The surface covered by this binder is a lysine-rich face of the large ribosomal subunit protein eL33 from Archaea, built mostly from strands, with a short serine-containing loop at one edge. The binder is an antibody Fv, a heavy and a light variable domain, each reaching the target through three loops (CDRs).

Target, eL33: MNKLELIGKKGIIANYRRGRHTVHPKHCILVFSGITTRKDANKLIGRTVVWYSSSGKELKGKISRAHGNSGAVRAHFKKKGVPGQALGQKITIIK

Starting binder, heavy then light chain: VH: EVQLVESGGGLVQPGGSLRLSCAASEFTFSESNMSWVRQAPGKGLEWVSVIYDDGNTYYADSVKGRFTISRDNSKNTLYLQMNSLRAEDTGVYYCARWTYAGFFYWGQGTLVTVSS VL: DIQMTQSPSSLSASVGDRVTITCQASQDISDNLNWYQQKPGKAPKLLIFDADRLVTGVPSRFSASGSGTDFTFTISSLQPEDIATYYCHQAYDILQTFGQGTRLEIK

Structure prediction before any mutation:
């Protein structure tokens, strides 16, 4: 996939990345429609993603690496991280 | 709170030109995507054009080649240059901040009337 | 390019009624569907985005659902201030489109 085919592409914030005893709200697992292999997930590394609050405010993150072998990716978010209400909600690739 | 104020609307003859402006405040304009949406009298909403924060532009087929969207980030201002105006371009023109989710913020619109 | 067909074009209902408006996309747009309210003389106001997410401050009597091509917008108990025209809007394609609108009146 080239860069332009990915801009505007939407996925879901699946969950936080977890430690044994902790939740890391700045570190989330994302799943994108049509991205079902690790090879395709690797093409998303370095992309900027955004979550929009119910008031339209932006929370940006960056895809850092593939997660597992079924197409999921890990992303790091700015500020206080992804709020719990954003789990299961849409994420958009913007760059 | 986000504010968008359109100006530059008015009466113009067919074939004429008009430039609309949208003054933006209370958000980081240079990082935002901006759009024009219009509405003919008594009709529905029609998306016109978008300019992304990287400068890329896109247009509805009905205005392509006649309208030019632009921005001046130093003035926090969005523009729409409208050339070769037709009667069907008559309507209220709204400035809106485009997010990939939707249009959360709209101006109040400026009326463009194209008539003899 | 993606056509949005809204039904009905207009409807009249009594205060307290449940009102349902539908929107059909000409192709699969996943959940990339928004709903706007526009009162006479005013700019549109986004009520619902991503098919079912309520904007902050919108009353809970408003709701929506759907995915793919078929979407539904509901007012659970119509109020006098809900007199408006309602539009669906696809945000899937870079070339965005709106439904033709549904004019809602109170009997």

Binder residues carry the prefix H: or L:, target residues carry none, and numbering runs sequentially along each chain. No measured affinities support what follows: the structures and the binding outcomes alike are computed predictions.

In the starting model, H:Tyr100 lay against Ile7, Gly8, Thr92 and Ile94, flanked by acidic residues facing lysines: H:Asp53 paired with Lys95, and L:Asp31 and L:Asp50 with Lys90. The light chain also held the strand and loop from Tyr52 to Ser55.

**Mutant 1: L:D50S**

The first substitution, L:D50S, fell in CDR-L2. L:Asp50 rested against Lys90 and formed a salt bridge with it. If the binder underwent L:D50S, its complex with the target was predicted to form far less readily, so the starting design remained the running best. The model gave no dependable position for L:Ser50. Serine is small and uncharged, so the likely cost was the ion pair with lysine.

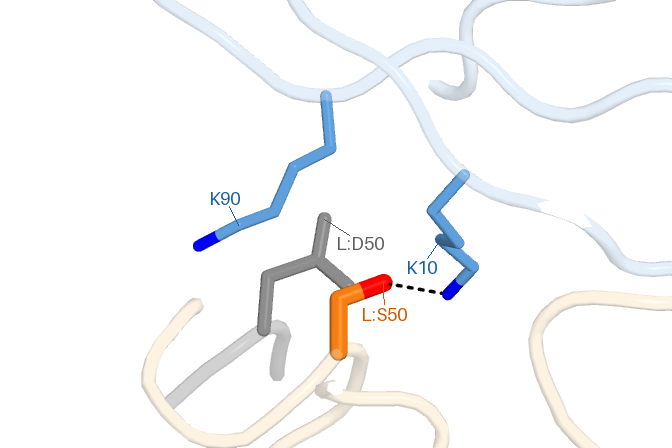
L:D50S beside Lys10 and Lys90 of the target, with the old side chain in gray, the new one in orange and the target's residues in blue. Each close-up shows one of several predicted models, with close polar atoms joined by dashes; a bond that most other predictions lack is treated as absent in the text.

**Mutant 2: H:T99Y**

H:T99Y changed CDR-H3, where the small H:Thr99 sat against Tyr52. The binder with H:T99Y was predicted to be a far weaker hit than the running best, and it was set aside. Its new contacts could not be read with confidence. Tyrosine is much larger than threonine, and the space beside Tyr52 may not have accommodated it.

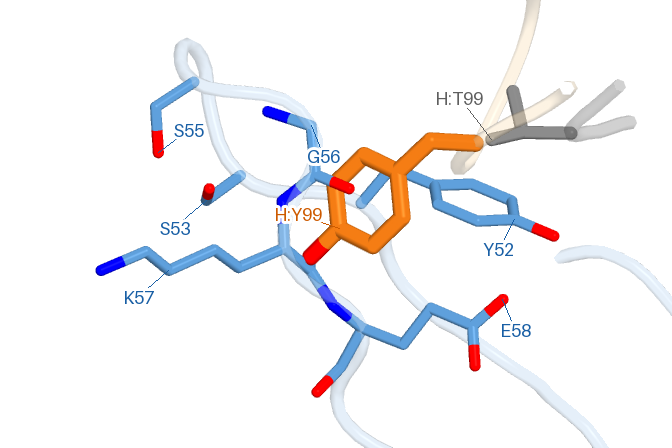
H:T99Y laid onto the earlier design's pose, near Tyr52, Ser53, Ser55, Gly56, Lys57 and Glu58.

**Mutant 3: H:Y100F, L:N32Y and L:D93F**

Three substitutions came together. H:Tyr100, in CDR-H3, lay on Ile7, Gly8, Thr92 and Ile94, while its backbone hydrogen-bonded to Lys10 and Tyr52. L:Asn32, in CDR-L1, hydrogen-bonded to Lys10 and Lys90. L:Asp93, in CDR-L3, had no steady contact. The thing to know about this trio is that it was predicted to strengthen the interaction with the target greatly; it became the running best.

H:Phe100 kept its predecessor's contacts and added Tyr52. L:Tyr32 lay against Lys10 and hydrogen-bonded to its backbone, and the salt bridge of L:Asp50 moved from Lys90 to Lys10. L:Phe93 still touched nothing steadily. A purely nonpolar ring at H:100 probably suited the isoleucines, but the trio was not separated, so no single member can be credited.

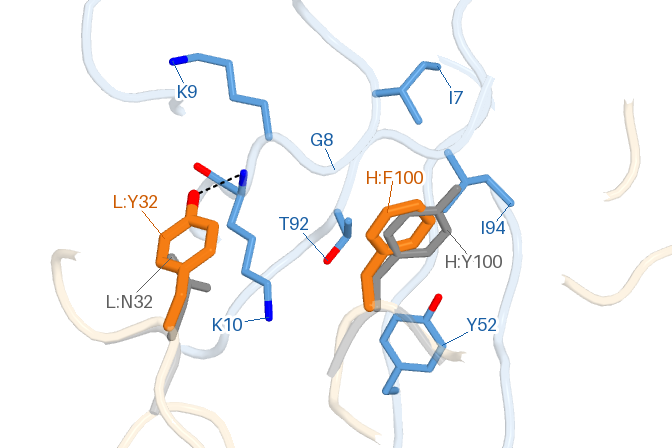
H:Y100F and L:N32Y with Ile7, Gly8, Lys9, Lys10, Tyr52, Thr92 and Ile94.

**Mutant 4: H:S32Y, H:N33F and H:A101G**

The next mutant combined H:S32Y and H:N33F, both in CDR-H1, with H:A101G in CDR-H3. Neither H:Ser32 nor H:Asn33 had a steady contact; H:Ala101 touched Tyr52. With these three substitutions, predicted binding weakened greatly, and the running best stood. No reliable placement emerged for the new residues, so the contacts do not show which change did the harm.

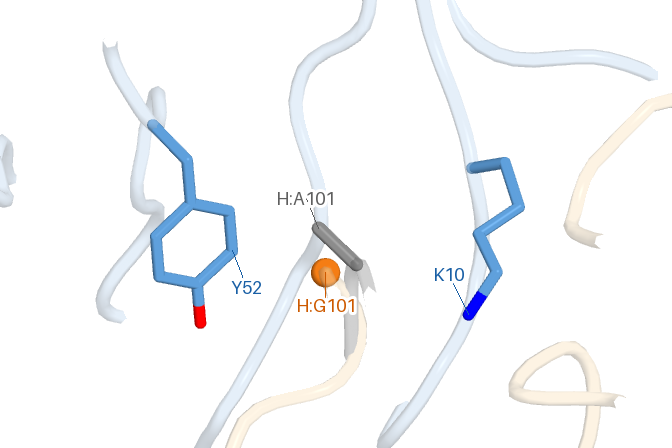
H:A101G near Lys10 and Tyr52.

**Mutant 5: L:Y92N**

L:Y92N replaced an aromatic residue of CDR-L3 that made no steady contact with the target. The L:Y92N variant was predicted to lose affinity for the target, by a plain rather than a large margin, and was not carried forward. L:Asn92 made no steady contact either. The contacts therefore leave the loss unexplained; an indirect effect within the antibody is possible.

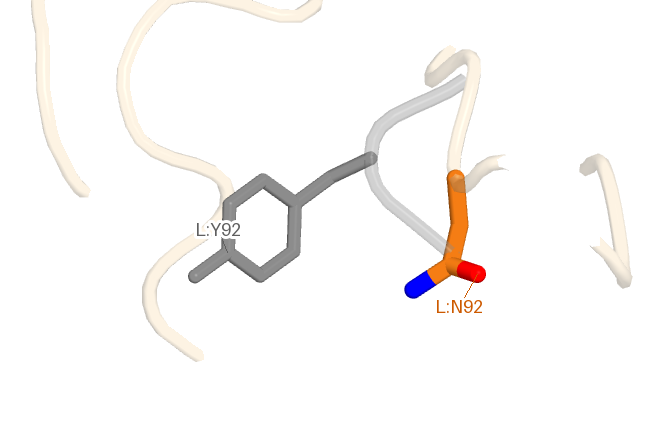
L:Y92N, with no target residue close enough to be drawn.

**Mutant 6: H:Y52R, L:F49T and L:R53W**

This mutant joined H:Y52R in CDR-H2, L:F49T in the framework and L:R53W in CDR-L2. H:Tyr52 only grazed Ile7, and L:Phe49 rested on Ser54. L:Arg53 hydrogen-bonded through its side chain to Gln89 and to the backbone of Tyr52. If the binder underwent all three, its complex was predicted to form far less readily, and the running best was kept. The new side chains had no trustworthy placement. Tryptophan cannot reproduce arginine's several hydrogen bonds, which may have contributed, though the three effects cannot be separated.

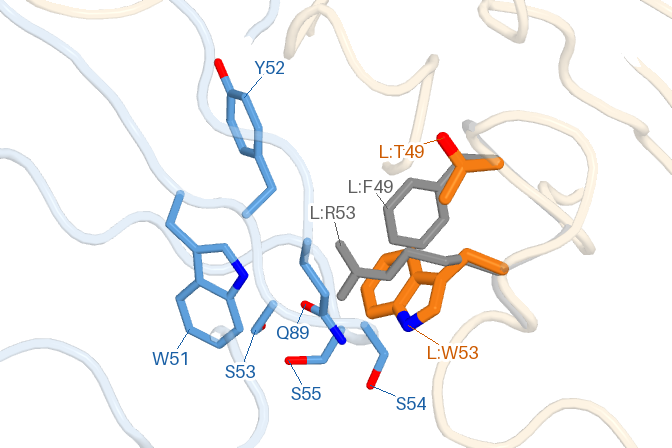
L:R53W and L:F49T laid onto the earlier design's pose, near Trp51, Tyr52, Ser53, Ser54, Ser55 and Gln89.

**Mutant 7: L:D50G**

L:D50G returned to CDR-L2. In the running best, L:Asp50 formed a salt bridge with Lys10 and lay against Lys90. The binder with L:D50G was predicted to be a far weaker hit than the running best, and was dropped. The pose around L:Gly50 was too uncertain to describe. Glycine has no side chain with which to answer a lysine, so loss of the negative charge is again the likely reason, as with L:D50S.

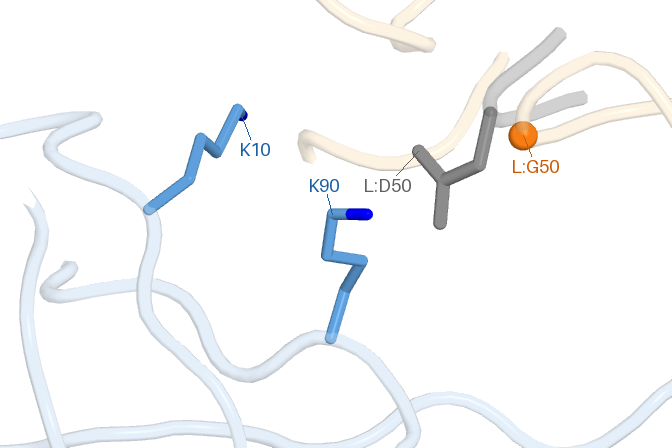
L:D50G with Lys10 and Lys90.

**Mutant 8: H:S32Y**

H:S32Y was now tried alone. H:Ser32 made no steady contact, but nearby H:Arg97 formed a salt bridge with Glu58. The thing to know about H:S32Y is that it was predicted to weaken the interaction with the target greatly; the running best was unchanged. H:Tyr32 settled against Glu58, and the salt bridge from H:Arg97 disappeared. An uncharged ring was probably a poor exchange for an ion pair. This substitution may also have weighed on the earlier trio that contained it.

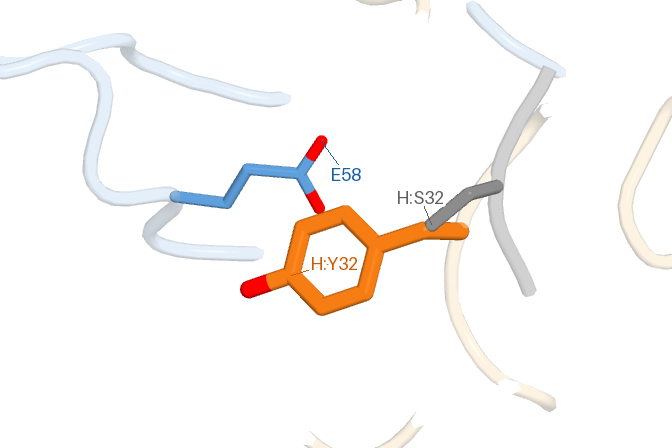
H:S32Y beside Glu58.

**Mutant 9: H:E31N, H:Y58Q and H:R97N**

Three heavy-chain residues changed together: H:E31N in CDR-H1, H:Y58Q in CDR-H2 and H:R97N in CDR-H3. H:Glu31 formed a salt bridge with Lys60, H:Arg97 formed one with Glu58, and H:Tyr58 brushed Leu4. With these substitutions, predicted binding weakened greatly, and the mutant was discarded. None of the three new residues kept a steady contact. Asparagine carries no charge, so losing two ion pairs is a plausible cause, although the shares are unknown.

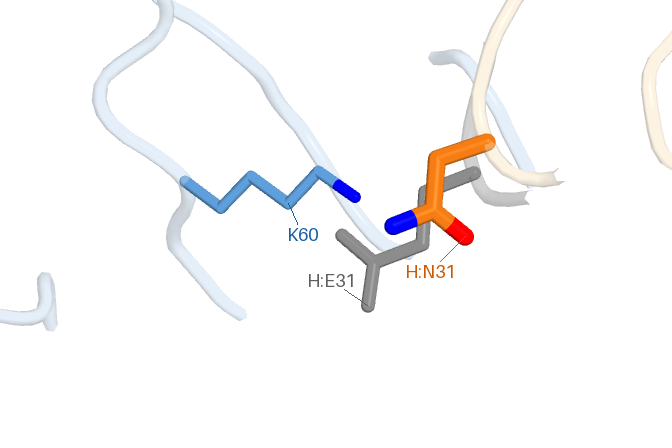
H:E31N near Lys60.

**Mutant 10: L:D31Y, L:F49S and L:D50W**

This light-chain mutant carried L:D31Y in CDR-L1, L:F49S in the framework and L:D50W in CDR-L2. L:Asp31 paired with Lys90, L:Asp50 paired with Lys10, and L:Phe49 rested on Ser54. The variant was predicted to lose a great deal of affinity for the target, leaving the running best in place. The new contacts could not be resolved. Two negative charges facing lysines had gone, which probably hurt, but the part played by L:F49S cannot be isolated.

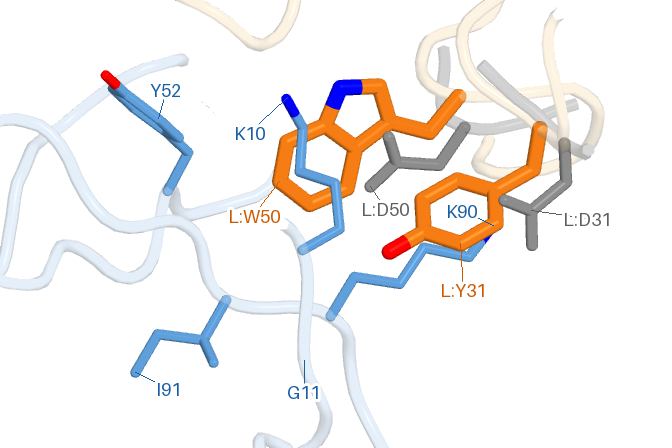
L:D50W and L:D31Y near Lys10, Gly11, Tyr52, Lys90 and Ile91.

**Mutant 11: H:N56H, H:Y58D and L:T56V**

H:N56H and H:Y58D changed CDR-H2, and L:T56V changed CDR-L2. H:Asn56 had no steady contact and H:Tyr58 brushed Leu4. L:Thr56 hydrogen-bonded to Ser54 through both backbone and side chain, and its side chain also bonded to the backbone of Ser55. If the binder underwent these changes, its complex was predicted to form far less readily; the running best held its place.

L:Val56 kept the backbone bond and lay on both serines, but lost the side-chain bonds. Neither new heavy-chain residue made steady contact. A backbone bond to Tyr52 also passed from H:Phe100 to H:Thr99. Valine's nonpolar side chain cannot hydrogen-bond, a likely but unisolated part of the loss.

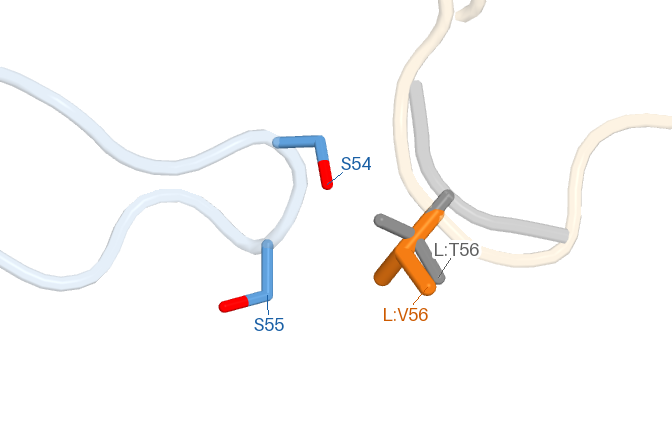
L:T56V with Ser54 and Ser55.

**Mutant 12: L:R53K**

L:R53K exchanged one positive residue of CDR-L2 for another. L:Arg53 hydrogen-bonded to Gln89 and to the backbone of Tyr52. The binder with L:R53K was predicted to be a far weaker hit than the running best, and did not replace it. L:Lys53 merely grazed Gln89, and both hydrogen bonds were gone. Positive charge alone was evidently not enough in the model; arginine's greater hydrogen-bonding capacity probably mattered.

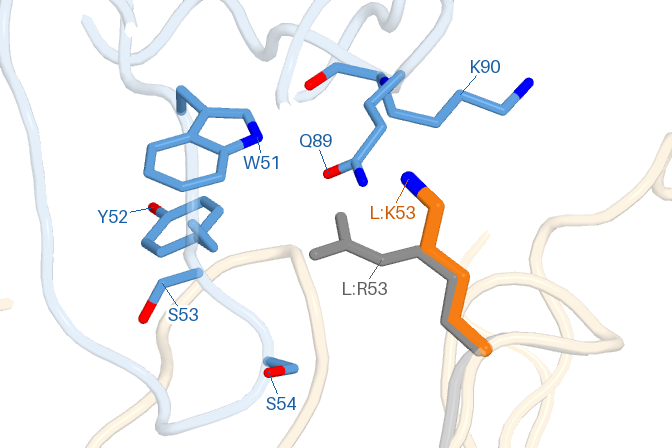
L:R53K near Trp51, Tyr52, Ser53, Ser54, Gln89 and Lys90.

**Mutant 13: H:F104Y**

H:F104Y added a single hydroxyl group in CDR-H3, where H:Phe104 lay against Ser55 and Gly56. The thing to know about H:F104Y is that it was predicted to weaken the interaction with the target greatly, so phenylalanine stayed. The model could not place H:Tyr104 dependably. The added polar group may have been poorly accommodated, but no contact confirms this.

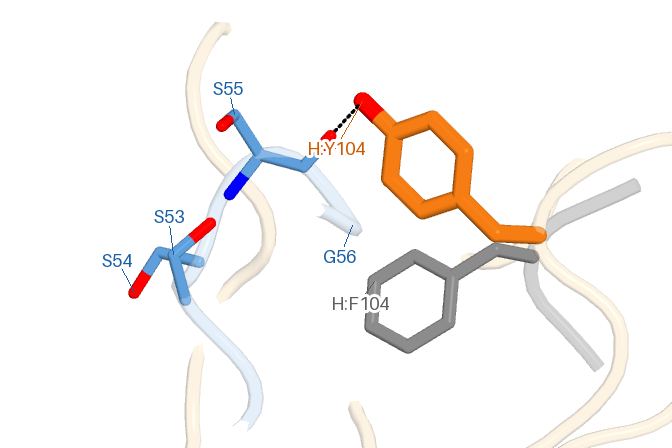
H:F104Y near Ser53, Ser54, Ser55 and Gly56.

**Mutant 14: H:Y52H, H:N56K and L:L54I**

H:Y52H and H:N56K altered CDR-H2, and L:L54I altered CDR-L2. H:Tyr52 grazed Ile7, H:Asn56 had no steady contact, and L:Leu54 brushed Ser54. With the three together, predicted binding weakened greatly, and the running best was retained. H:His52 and H:Lys56 made no steady contact, L:Ile54 still brushed Ser54, and L:Thr56 lost its bond to the backbone of Ser55. The smaller, more polar histidine probably served Ile7 less well than tyrosine, though the trio hides its share.

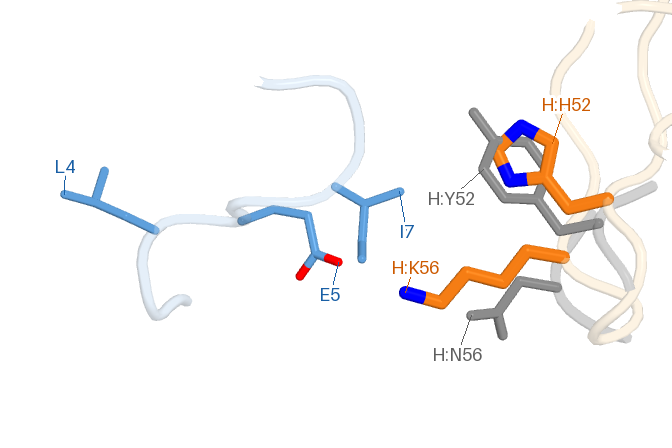
H:N56K and H:Y52H near Leu4, Glu5 and Ile7.

**Mutant 15: H:N33F**

H:N33F, seen earlier only in company, was tested alone in CDR-H1. H:Asn33 had no steady contact. The H:N33F variant was predicted to gain affinity for the target, a plain improvement, and became the running best. H:Phe33 lightly touched Ile94. A nonpolar ring near an isoleucine is a reasonable explanation, though so slight a contact supports it only weakly.

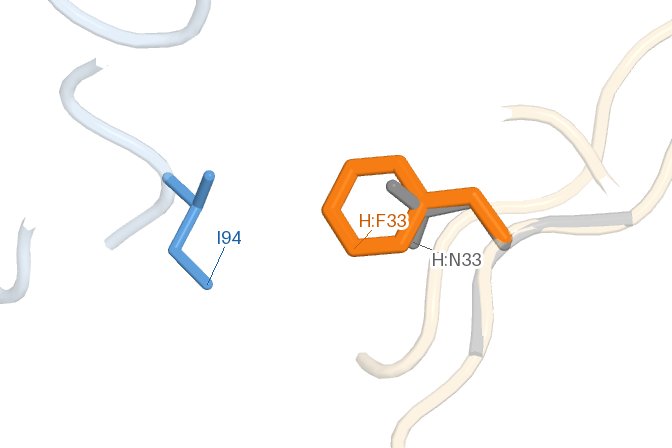
H:N33F near Ile94.

**Mutant 16: H:Y52S**

H:Y52S removed the aromatic ring from CDR-H2. In the new running best, H:Tyr52 lay firmly against Ile7. If the binder underwent H:Y52S, its complex was predicted to form far less readily, and the substitution was rejected. H:Ser52 reached nothing steadily, and L:Thr56 again lost its bond to the backbone of Ser55. Serine is probably too small and polar to replace tyrosine beside Ile7.

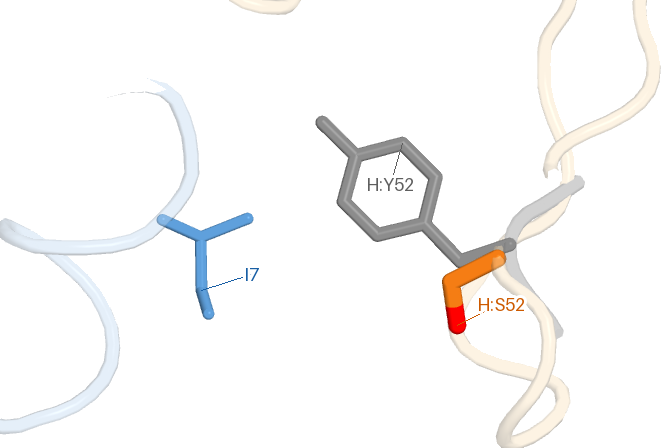
H:Y52S near Ile7.

**Mutant 17: H:F100I**

H:F100I replaced the central ring of CDR-H3 with a branched aliphatic side chain. H:Phe100 touched Ile7, Gly8, Tyr52, Thr92 and Ile94, and its backbone bonded to Lys10 and Tyr52. The binder with H:F100I was predicted to be a far weaker hit than the running best. H:Ile100 had no dependable placement. Isoleucine is nonpolar but not aromatic, so the broad ring itself was probably important.

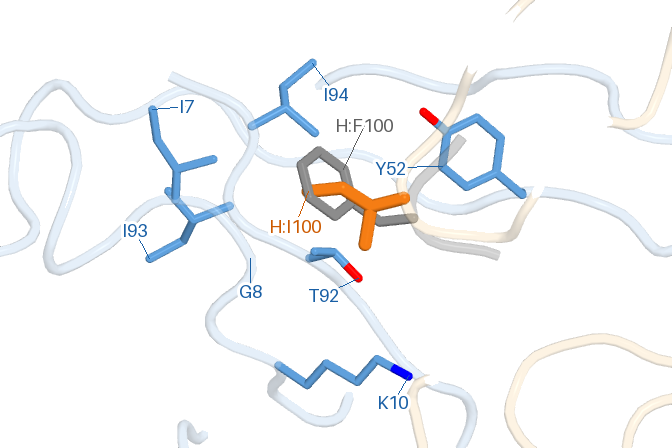
H:F100I near Ile7, Gly8, Lys10, Tyr52, Thr92, Ile93 and Ile94.

**The final design and its lessons**

The overall best was the H:N33F mutant, which also carried H:Y100F, L:N32Y and L:D93F. It was predicted to bind far better than the starting design, with moderate confidence in its modelled interface.

Final binder, heavy then light chain: VH: EVQLVESGGGLVQPGGSLRLSCAASEFTFSESFMSWVRQAPGKGLEWVSVIYDDGNTYYADSVKGRFTISRDNSKNTLYLQMNSLRAEDTGVYYCARWTFAGFFYWGQGTLVTVSS VL: DIQMTQSPSSLSASVGDRVTITCQASQDISDYLNWYQQKPGKAPKLLIFDADRLVTGVPSRFSASGSGTDFTFTISSLQPEDIATYYCHQAYFILQTFGQGTRLEIK

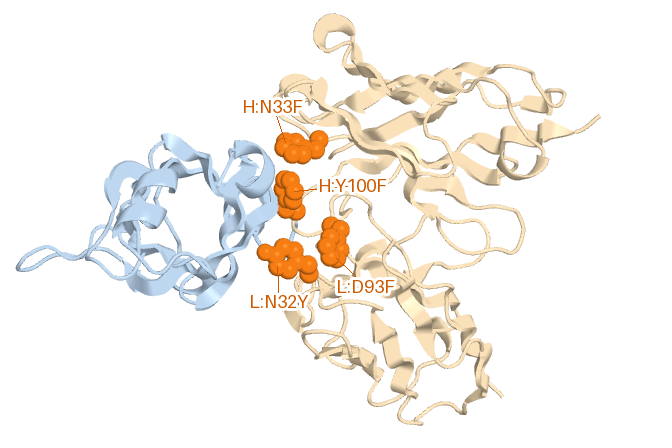
The whole final complex, with the target in pale blue, the binder in pale orange and the side chains that differ from the start as orange spheres.

The predictions favor an aromatic, nonpolar centre. Phenylalanine at H:100 should cover Ile7 and Ile94, tyrosine at H:52 should stay on Ile7, and phenylalanine at H:33 adds a little more. Isoleucine at H:100 and serine at H:52 are best avoided.

Around that centre, the lysines call for acidic partners. L:Asp50 is the best supported, since serine and glycine each failed there alone. L:Asp31 and H:Glu31 appear useful, but were changed only in groups. H:Arg97 should be left free to pair with Glu58, which argues against tyrosine at H:32.

Along Tyr52 to Ser55 and Gln89, the predictions favor arginine at L:53, which lysine could not replace, and, less certainly, threonine at L:56. Phenylalanine at H:104 and small threonine at H:99 should stay; tyrosine suited neither position. L:Tyr92 is also worth keeping, although its contacts do not say why.